The target was Archease from Acidobacteriota, with the sequence: MRRLLDHTADLRAEIEAPDLDALHAEAAALVRETLVGDSPVAGRVERRLAREGEDDAERFFRFVRELVYLFDAEGFLPSSARIEGDEVVVAGERFEPARHVAERQVKALTRHRFRFESGPGGARAELVFDL

The starting design was an 89-residue minibinder: SRREEVIFRAVYDVMQAVYDEPTEAAVDRALEEMREQLRRAGLLEEFGGLSDEPLRRAREFVAELVREELLPDMGLEFIDRLPAVLREQ

The two are predicted to dock like this:
């Protein structure tokens, strides 16, 4: 069997929510759907992730990047997320082939095409995953 | 183990930084940050102190991936390959 490898594929997504907290939940859902599609993900365990960065945009970018890292390092799949002070609390579970179908591999979250807005009218982001 | 987690994180951070900026300058910065992460965790000895020679090998390895545009093809294999390069005799 011979197969050509896909060197570049991008998944571009826009998410929006009523506030920054809800935007973190939307980002967790986006990462889950990107990795395992419609596979159900239970909130069996929680992870607490420090909110690091100079502003909300950088803190949000690092949060999404950390979710990708956690899948690569531990097979962690997020089901939900919320802000608690200086942390994001993420519920989820470990990837299991009997329960989840891996749909994509995410190589990176692209910084140069990242967009973020947050204010009284709501929160939104544009995210680009390099697949 | 905690040691393996620190090493995985440090190497993963190199991969991500070079993905974001595929230049030799970014390689140099990323490897120096990796060295600092390992130093703070007390793990430099595992890699011979990360003196000039291991870092030179690592820089050549990663810089070649940048020049040949091979990092995307290698993907997560990079996480195994960089520590192996650091440990070579």
């Amino acid at each position: 069997m011979r197969r050509l490898l896909d060197h570049t594929a991008d998944l571009r997504a826009e998410i929006e929510a009523p506030d920054l907290d809800a935007l973190h939940a939307e980002a967790a859902a986006l990462v889950r759907e990107t990795l395992v599609g419609d596979s159900p993900v239970a909130g069996r365990v929680e992870r607490r992730l420090a909110r690091e960065g100079e502003d909300d945009a950088e803190r949000f970018f690092r949060f999404v990047r950390e979710l990708v890292y956690l899948f690569d390092a531990e097979g962690f799949l997020p089901s939900s997320a919320r802000i608690e002070g200086d942390e994001v609390v993420v519920a989820g579970e470990r990837f299991e082939p009997a329960r989840h179908v891996a749909e994509r591999q995410v190589k990176a979250l692209t910084r140069h095409r990242f967009r973020f807005e947050s204010g009284p009218g709501g929160a939104r982001a544009e995210l680009v995953f390099d697949l | 183990s905690r040691r393996e987690e620190v090493i995985f994180r440090a190497v993963y951070d190199v991969m991500q930084a070079v993905y974001d900026e595929p230049t030799e300058a970014a390689v140099d910065r990323a490897l120096e940050e990796m060295r600092e992460q390992l130093r703070r965790a007390g793990l430099l000895e595992e890699f011979g102190g990360l003196s000039d020679e291991p870092l030179r090998r690592a820089r050549e390895f990663v810089a070649e991936l940048v020049r040949e545009e091979l990092l995307p093809d290698m993907g997560l294999e990079f996480i195994d390959r960089l520590p192996a390069v650091l440990r070579e005799q």

All structures and binding effects described here were computed, and however plausible, none was measured.

The first variant changed binder Phe8 to Arg and Gln16 to Ile, and the modelled interaction became much weaker. In the starting design, both residues faced the target from helix 1: Phe8 lay against target Tyr69 and Ala73, and Gln16 hydrogen-bonded to the backbone of target Lys107. The variant could not be placed reliably on the target. Either the lost ring or the lost amide could have been responsible, and the starting design remained the running best.

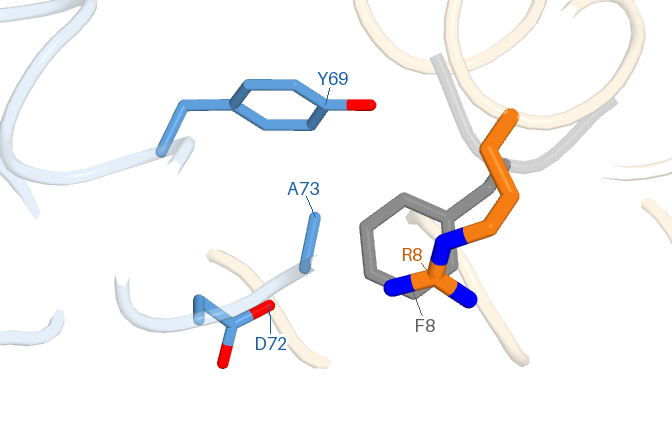
Binder Phe8 to Arg, with the old side chain in gray, the new one in orange and target Tyr69, Asp72 and Ala73 in blue. Only one of the repeated predictions is pictured each time, with dashes for its possible hydrogen bonds; the text follows the consensus of the predictions, so the two can differ.

Changing binder Tyr12 to Ile, also on helix 1, greatly weakened the modelled interaction. The tyrosine had rested against target Tyr69 and Asp72 and formed a hydrogen bond with the aspartate. Isoleucine is shorter and offers neither a flat ring nor a hydroxyl, which may explain why no dependable binding arrangement emerged.

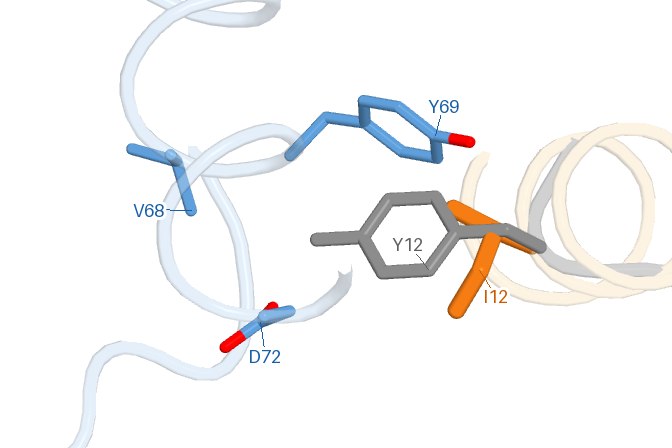
Binder Tyr12 to Ile, overlaid on the earlier design's pose, with target Val68, Tyr69 and Asp72.

With binder Arg9 changed to Leu, the modelled interaction was far weaker. This helix 1 arginine had made a salt bridge with target Glu66 while leaning on target Tyr69. Leucine retained some hydrocarbon surface but gave up the charge and reach that this site probably required, and the binder's position became uncertain.

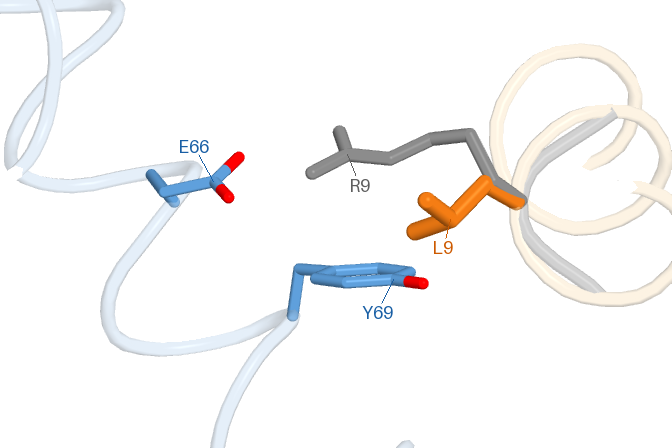
Binder Arg9 to Leu, superimposed on the earlier design's pose, with target Glu66 and Tyr69.

The next variant changed binder Asp20 to Ser and weakened the modelled interaction sharply. From helix 1, the aspartate had formed a salt bridge with target Arg111, whereas the small, neutral serine only grazed the target stretch from Ala108 to Arg111. Binder Tyr19 also lost its contact with target Ala108, as did binder Leu76 with target Asp72. The charge pair therefore seemed to help seat the binder well beyond its own neighbourhood.

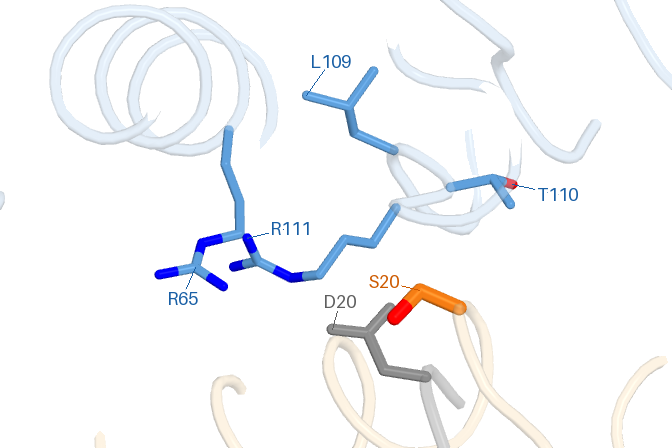
Binder Asp20 to Ser, with target Arg65, Leu109, Thr110 and Arg111.

Binder Gln16 to Ala and Tyr19 to Lys, made together on helix 1, gave a much weaker modelled interaction. Alanine could not reproduce the glutamine's hydrogen bond to the backbone of target Lys107. At position 19, a flexible, positively charged chain replaced a ring that had lain against target Lys107 and Ala108. No trustworthy pose was obtained, and the effects of the two changes could not be separated.

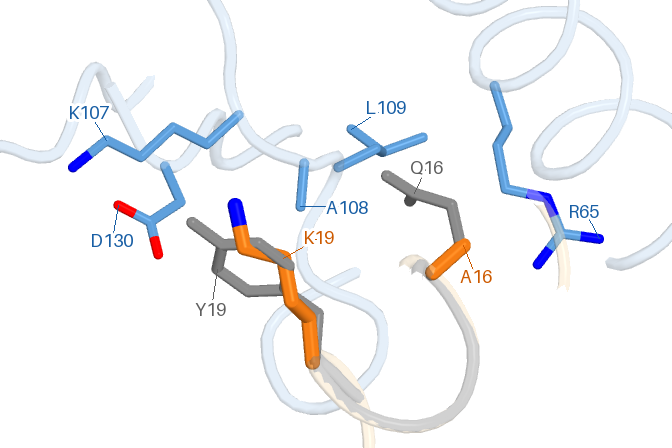
Binder Gln16 to Ala and Tyr19 to Lys, overlaid on the earlier design's pose, with target Arg65, Lys107, Ala108 and Asp130.

When binder Phe8 to Val was combined with Leu76 to Tyr, the modelled interaction was far weaker. Valine removed the ring that had met target Tyr69 and Ala73, while tyrosine added bulk on helix 6, where leucine had touched target Asp72. The binding geometry was left unresolved, so a gap at one site and crowding at the other were both possible causes.

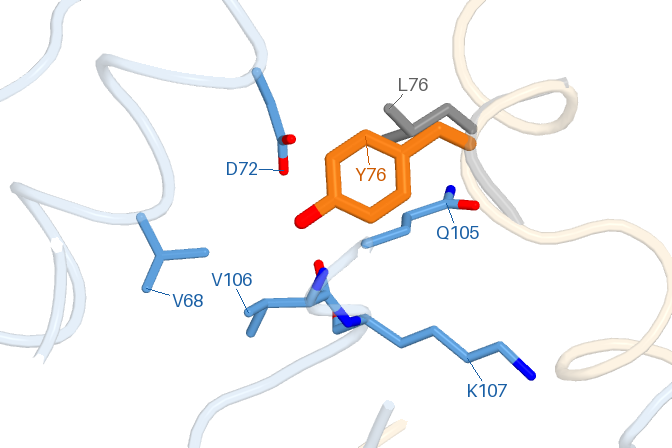
Binder Leu76 to Tyr, placed on the earlier design's pose, with target Val68, Asp72, Gln105, Val106 and Lys107.

Binder Tyr12 to Leu caused a large weakening of the modelled interaction and left no well-defined pose. Like isoleucine, leucine lacked the ring that had met target Tyr69 and the hydroxyl suited to target Asp72. Together, the two variants suggested that hydrophobic bulk alone was insufficient here, however the side chain branched.

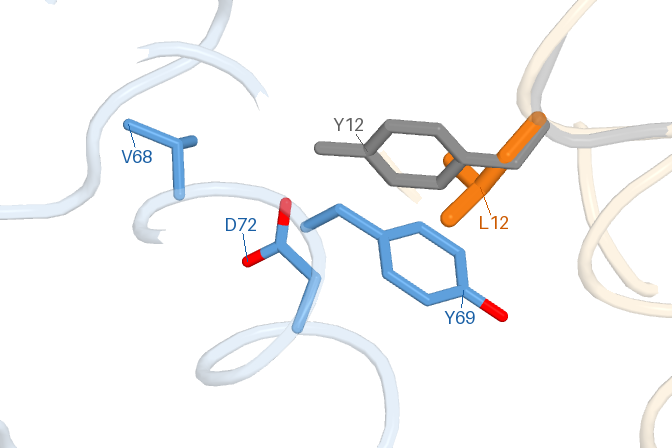
Binder Tyr12 to Leu, overlaid on the earlier design's pose, with target Val68, Tyr69 and Asp72.

On helix 5, binder Asp73 to Ala made the modelled interaction much weaker. The aspartate had only brushed target His7, yet without it the binder could not be positioned with confidence. So faint a contact did not explain so large an effect.

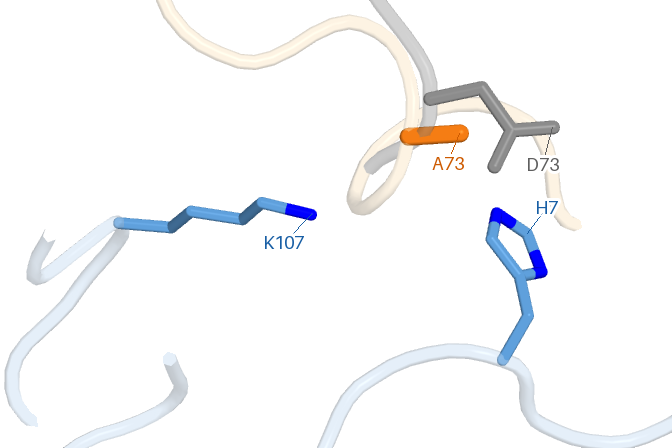
Binder Asp73 to Ala, with target His7 and Lys107.

Changing binder Met15 to Arg strengthened the modelled interaction. The methionine, on helix 1, had made no lasting contact with the target, whereas arginine hydrogen-bonded to the backbone of target Lys107, in a strand. A long side chain tipped with hydrogen-bond donors is well suited to reaching a backbone carbonyl, which probably accounted for the gain. This variant became the running best, and Arg15 was carried forward.

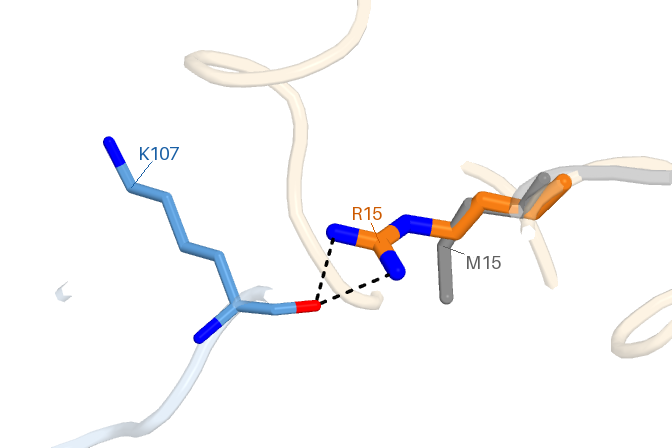
Binder Met15 to Arg, with target Lys107.

On that background, binder Tyr19 to Ala with Asp20 to Asn left the modelled interaction far weaker. In the running best, Tyr19 lay against target Ala108 and Asp130 and hydrogen-bonded to the latter, while Asp20 formed salt bridges with target Arg65 and Arg111. Alanine kept no persistent contact, and asparagine instead hydrogen-bonded to the backbone of target Leu109 and Arg111. Binder Gln16 also traded its contact with target Arg65 for a hydrogen bond to the backbone of target Lys107. These new bonds apparently could not make up for the combined loss of ring and charge.

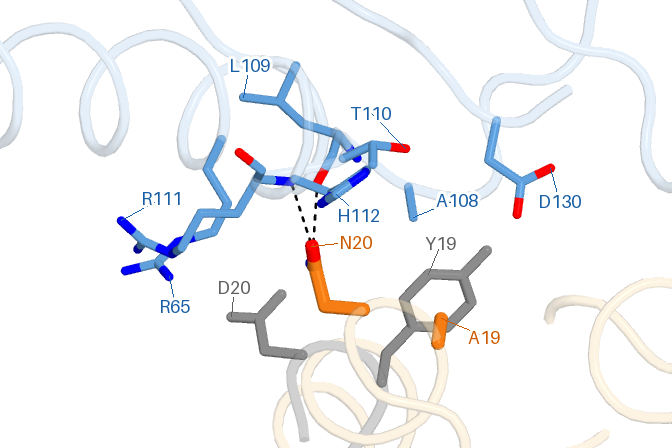
Binder Tyr19 to Ala and Asp20 to Asn, with target Arg65, Ala108, Leu109, Arg111 and Asp130.

Binder Tyr19 to Arg, made alone, greatly weakened the modelled interaction. Arginine might in principle have paired with target Asp130, but no reliable arrangement was found. The tyrosine's advantage may have been its rigid ring, which covered target Ala108 while presenting a hydroxyl to the aspartate.

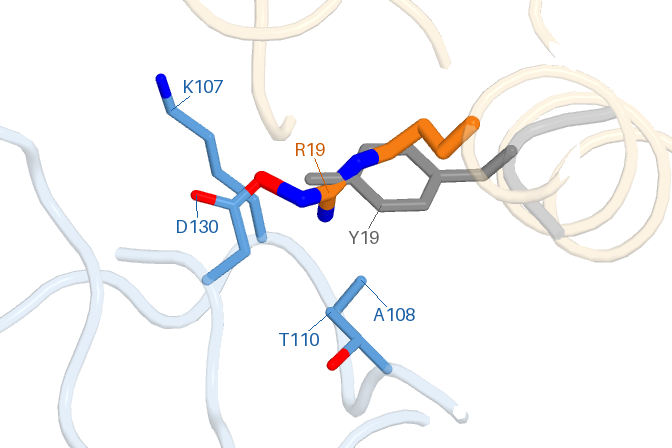
Binder Tyr19 to Arg, with target Lys107, Ala108, Thr110 and Asp130.

With binder Phe8 to Arg as the only change, the modelled interaction was much weaker. In the running best, the phenyl ring sat against target Tyr69, Asp72 and Ala73; with arginine, the binder had no clear placement. This change was thus damaging even without the Gln16 change that had accompanied it earlier. Despite the nearby aspartate, this helical patch of the target appeared to prefer a nonpolar ring to a positive charge.

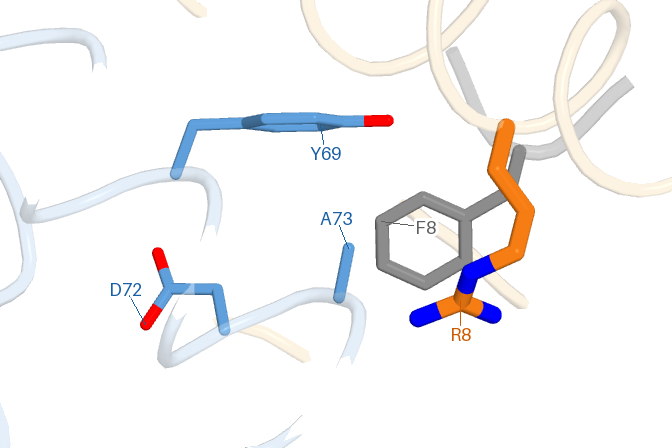
Binder Phe8 to Arg, with target Tyr69, Asp72 and Ala73.

The change of binder Leu76 to Ile weakened the modelled interaction. Isoleucine still touched target Asp72, but binder Gln16 lost its contact with target Arg65. Moving the side-chain branch closer to the backbone may have altered the fit of helix 6 enough to affect another part of the interface.

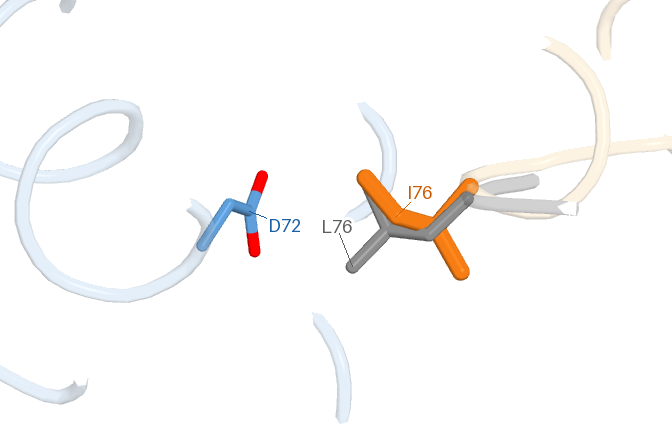
Binder Leu76 to Ile, with target Asp72.

After binder Arg9 was changed to Asn, the modelled interaction became far weaker and the pose uncertain. Short, neutral asparagine could not replace the salt bridge to target Glu66 and offered less surface to target Tyr69. Since both a polar and a nonpolar replacement had fared badly, the arginine's charge and length were the likely requirements.

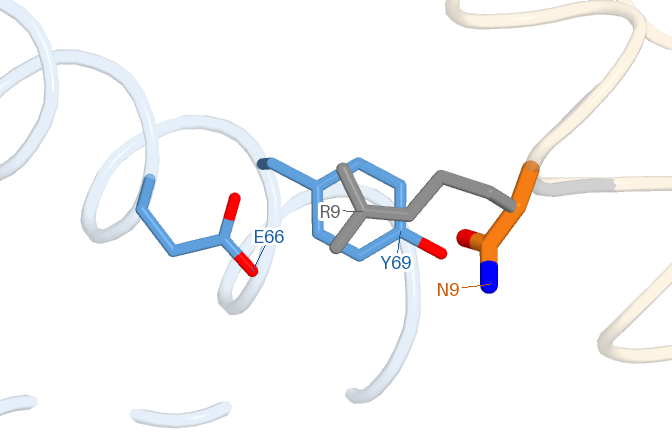
Binder Arg9 to Asn, superimposed on the earlier design's pose, with target Glu66 and Tyr69.

Binder Leu76 to Phe gave a weaker modelled interaction than the running best. The ring met target Asp72 just as leucine had, so the contacts offered no explanation. Alongside the isoleucine variant, the result hinted that leucine's particular shape mattered.

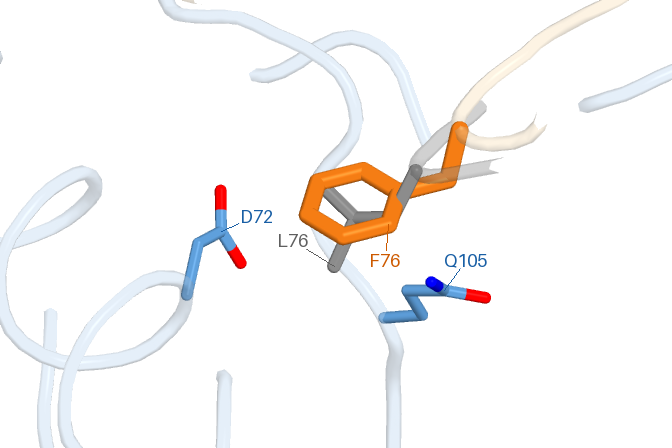
Binder Leu76 to Phe, with target Asp72 and Gln105.

When binder Gln16 was changed to Met, the modelled interaction grew stronger. Methionine kept the glutamine's contact with target Arg65 and also reached target Ala108, while binder Asp20 settled against its salt-bridge partner, target Arg111. A flexible, nonpolar chain probably suited the alanine's methyl group and the hydrocarbon stem of target Arg65 better than an amide did. This variant, carrying Arg15 and Met16, became the running best.

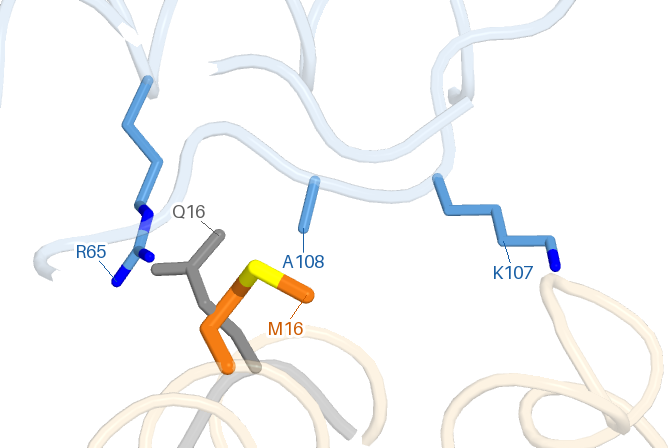
Binder Gln16 to Met, with target Arg65, Lys107 and Ala108.

Pairing binder Val18 to Ala with Tyr19 to Arg weakened the modelled interaction. Position 18, on helix 1, had no stable contact with the target before or after. This time Arg19 touched target Ala108 and formed a salt bridge with target Asp130 in place of the tyrosine's hydrogen bond and close packing there. The outcome was consistent with a preference for tyrosine even over a complementary charge, although a contribution from Ala18 could not be excluded.

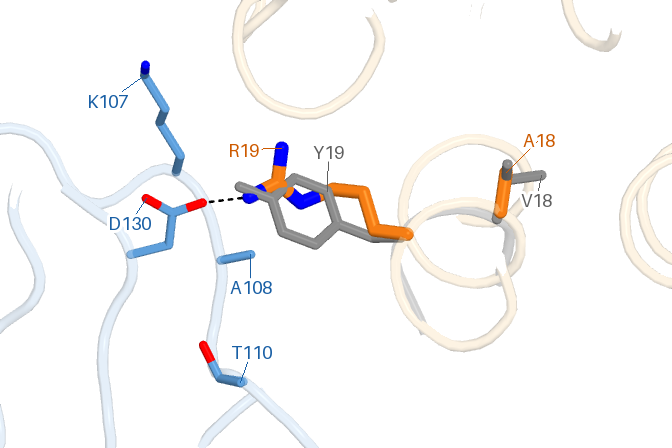
Binder Val18 to Ala and Tyr19 to Arg, with target Lys107, Ala108, Thr110 and Asp130.

Binder Pro72 to Trp left the modelled interaction essentially unchanged. In the running best, this helix 5 proline only skimmed target Lys107 and Asp130. Tryptophan lay against target Lys107 and Ala108, but binder Tyr19 lost its close packing with target Asp130. The gain and loss may have cancelled, and the change was not kept.

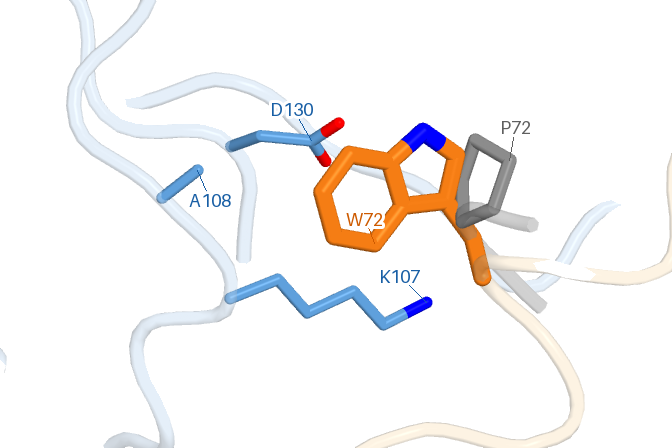
Binder Pro72 to Trp, with target Lys107, Ala108 and Asp130.

Binder Glu5 to Arg and Leu86 to Ile together produced a stronger modelled interaction. On helix 1, Glu5 had made only glancing contact with target Tyr69, and Arg5 lightly touched both that residue and target Glu74. Position 86, on helix 6, had no sustained target contact in either form. Elsewhere, binder Asp73 gained a salt bridge with target Lys107. Reversing the charge near an acidic part of the target could have helped, but neither change was tested alone. Both were kept.

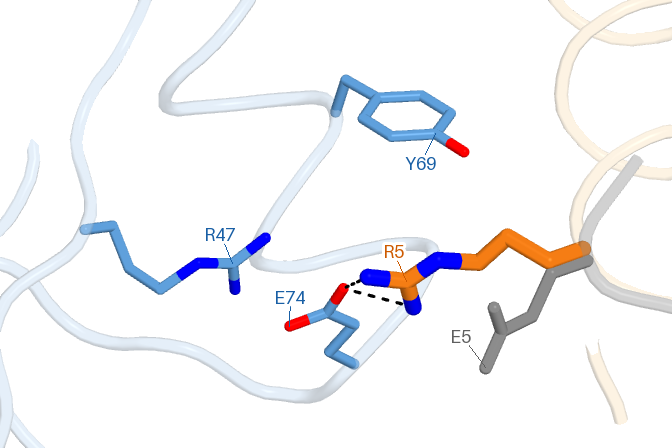
Binder Glu5 to Arg, with target Arg47, Tyr69 and Glu74.

That variant was the best design overall. It differed from the start by Glu5 to Arg, Met15 to Arg, Gln16 to Met and Leu86 to Ile. Its modelled interaction was far stronger than that of the starting design, and its interface was predicted with confidence.

Its sequence was: SRRERVIFRAVYDVRMAVYDEPTEAAVDRALEEMREQLRRAGLLEEFGGLSDEPLRRAREFVAELVREELLPDMGLEFIDRLPAVIREQ

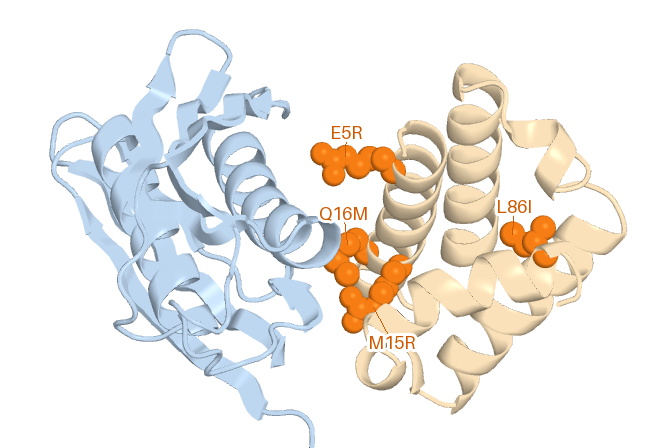
The whole final complex, with the target in pale blue, the binder in pale orange and the side chains that differed from the start as orange spheres.

Taken together, the predictions favored a binder whose helix 1 matched two chemically different parts of the target. Against the helical patch of target Glu66, Tyr69, Asp72 and Ala73, they favored a nonpolar ring at binder position 8, a long, positively charged side chain at 9, and a tyrosine at 12 for both packing and hydrogen bonding. Further along, they favored a long hydrogen-bond donor at 15 for the backbone of target Lys107, and a flexible, nonpolar methionine at 16 against target Arg65 and Ala108. Tyrosine at 19 suited target Ala108, Thr110 and Asp130, and a negative charge at 20 complemented target Arg65 and Arg111. Support from the other helices came from binder Asp73, paired with target Lys107, and binder Leu76, resting on target Asp72. Binder Arg5 and Ile86 were supported only as a pair.

The predictions disfavored exchanging the binder's interface rings for aliphatic or charged side chains, even beside a target aspartate. They also disfavored removing the charge at binder positions 9, 20 or 73, or reshaping Leu76, and extra bulk at 72 brought no net benefit. The predicted gains traceable to a single change came at binder positions 15 and 16, where a loosely engaged side chain acquired a new contact while the aromatic and charged anchors stayed in place.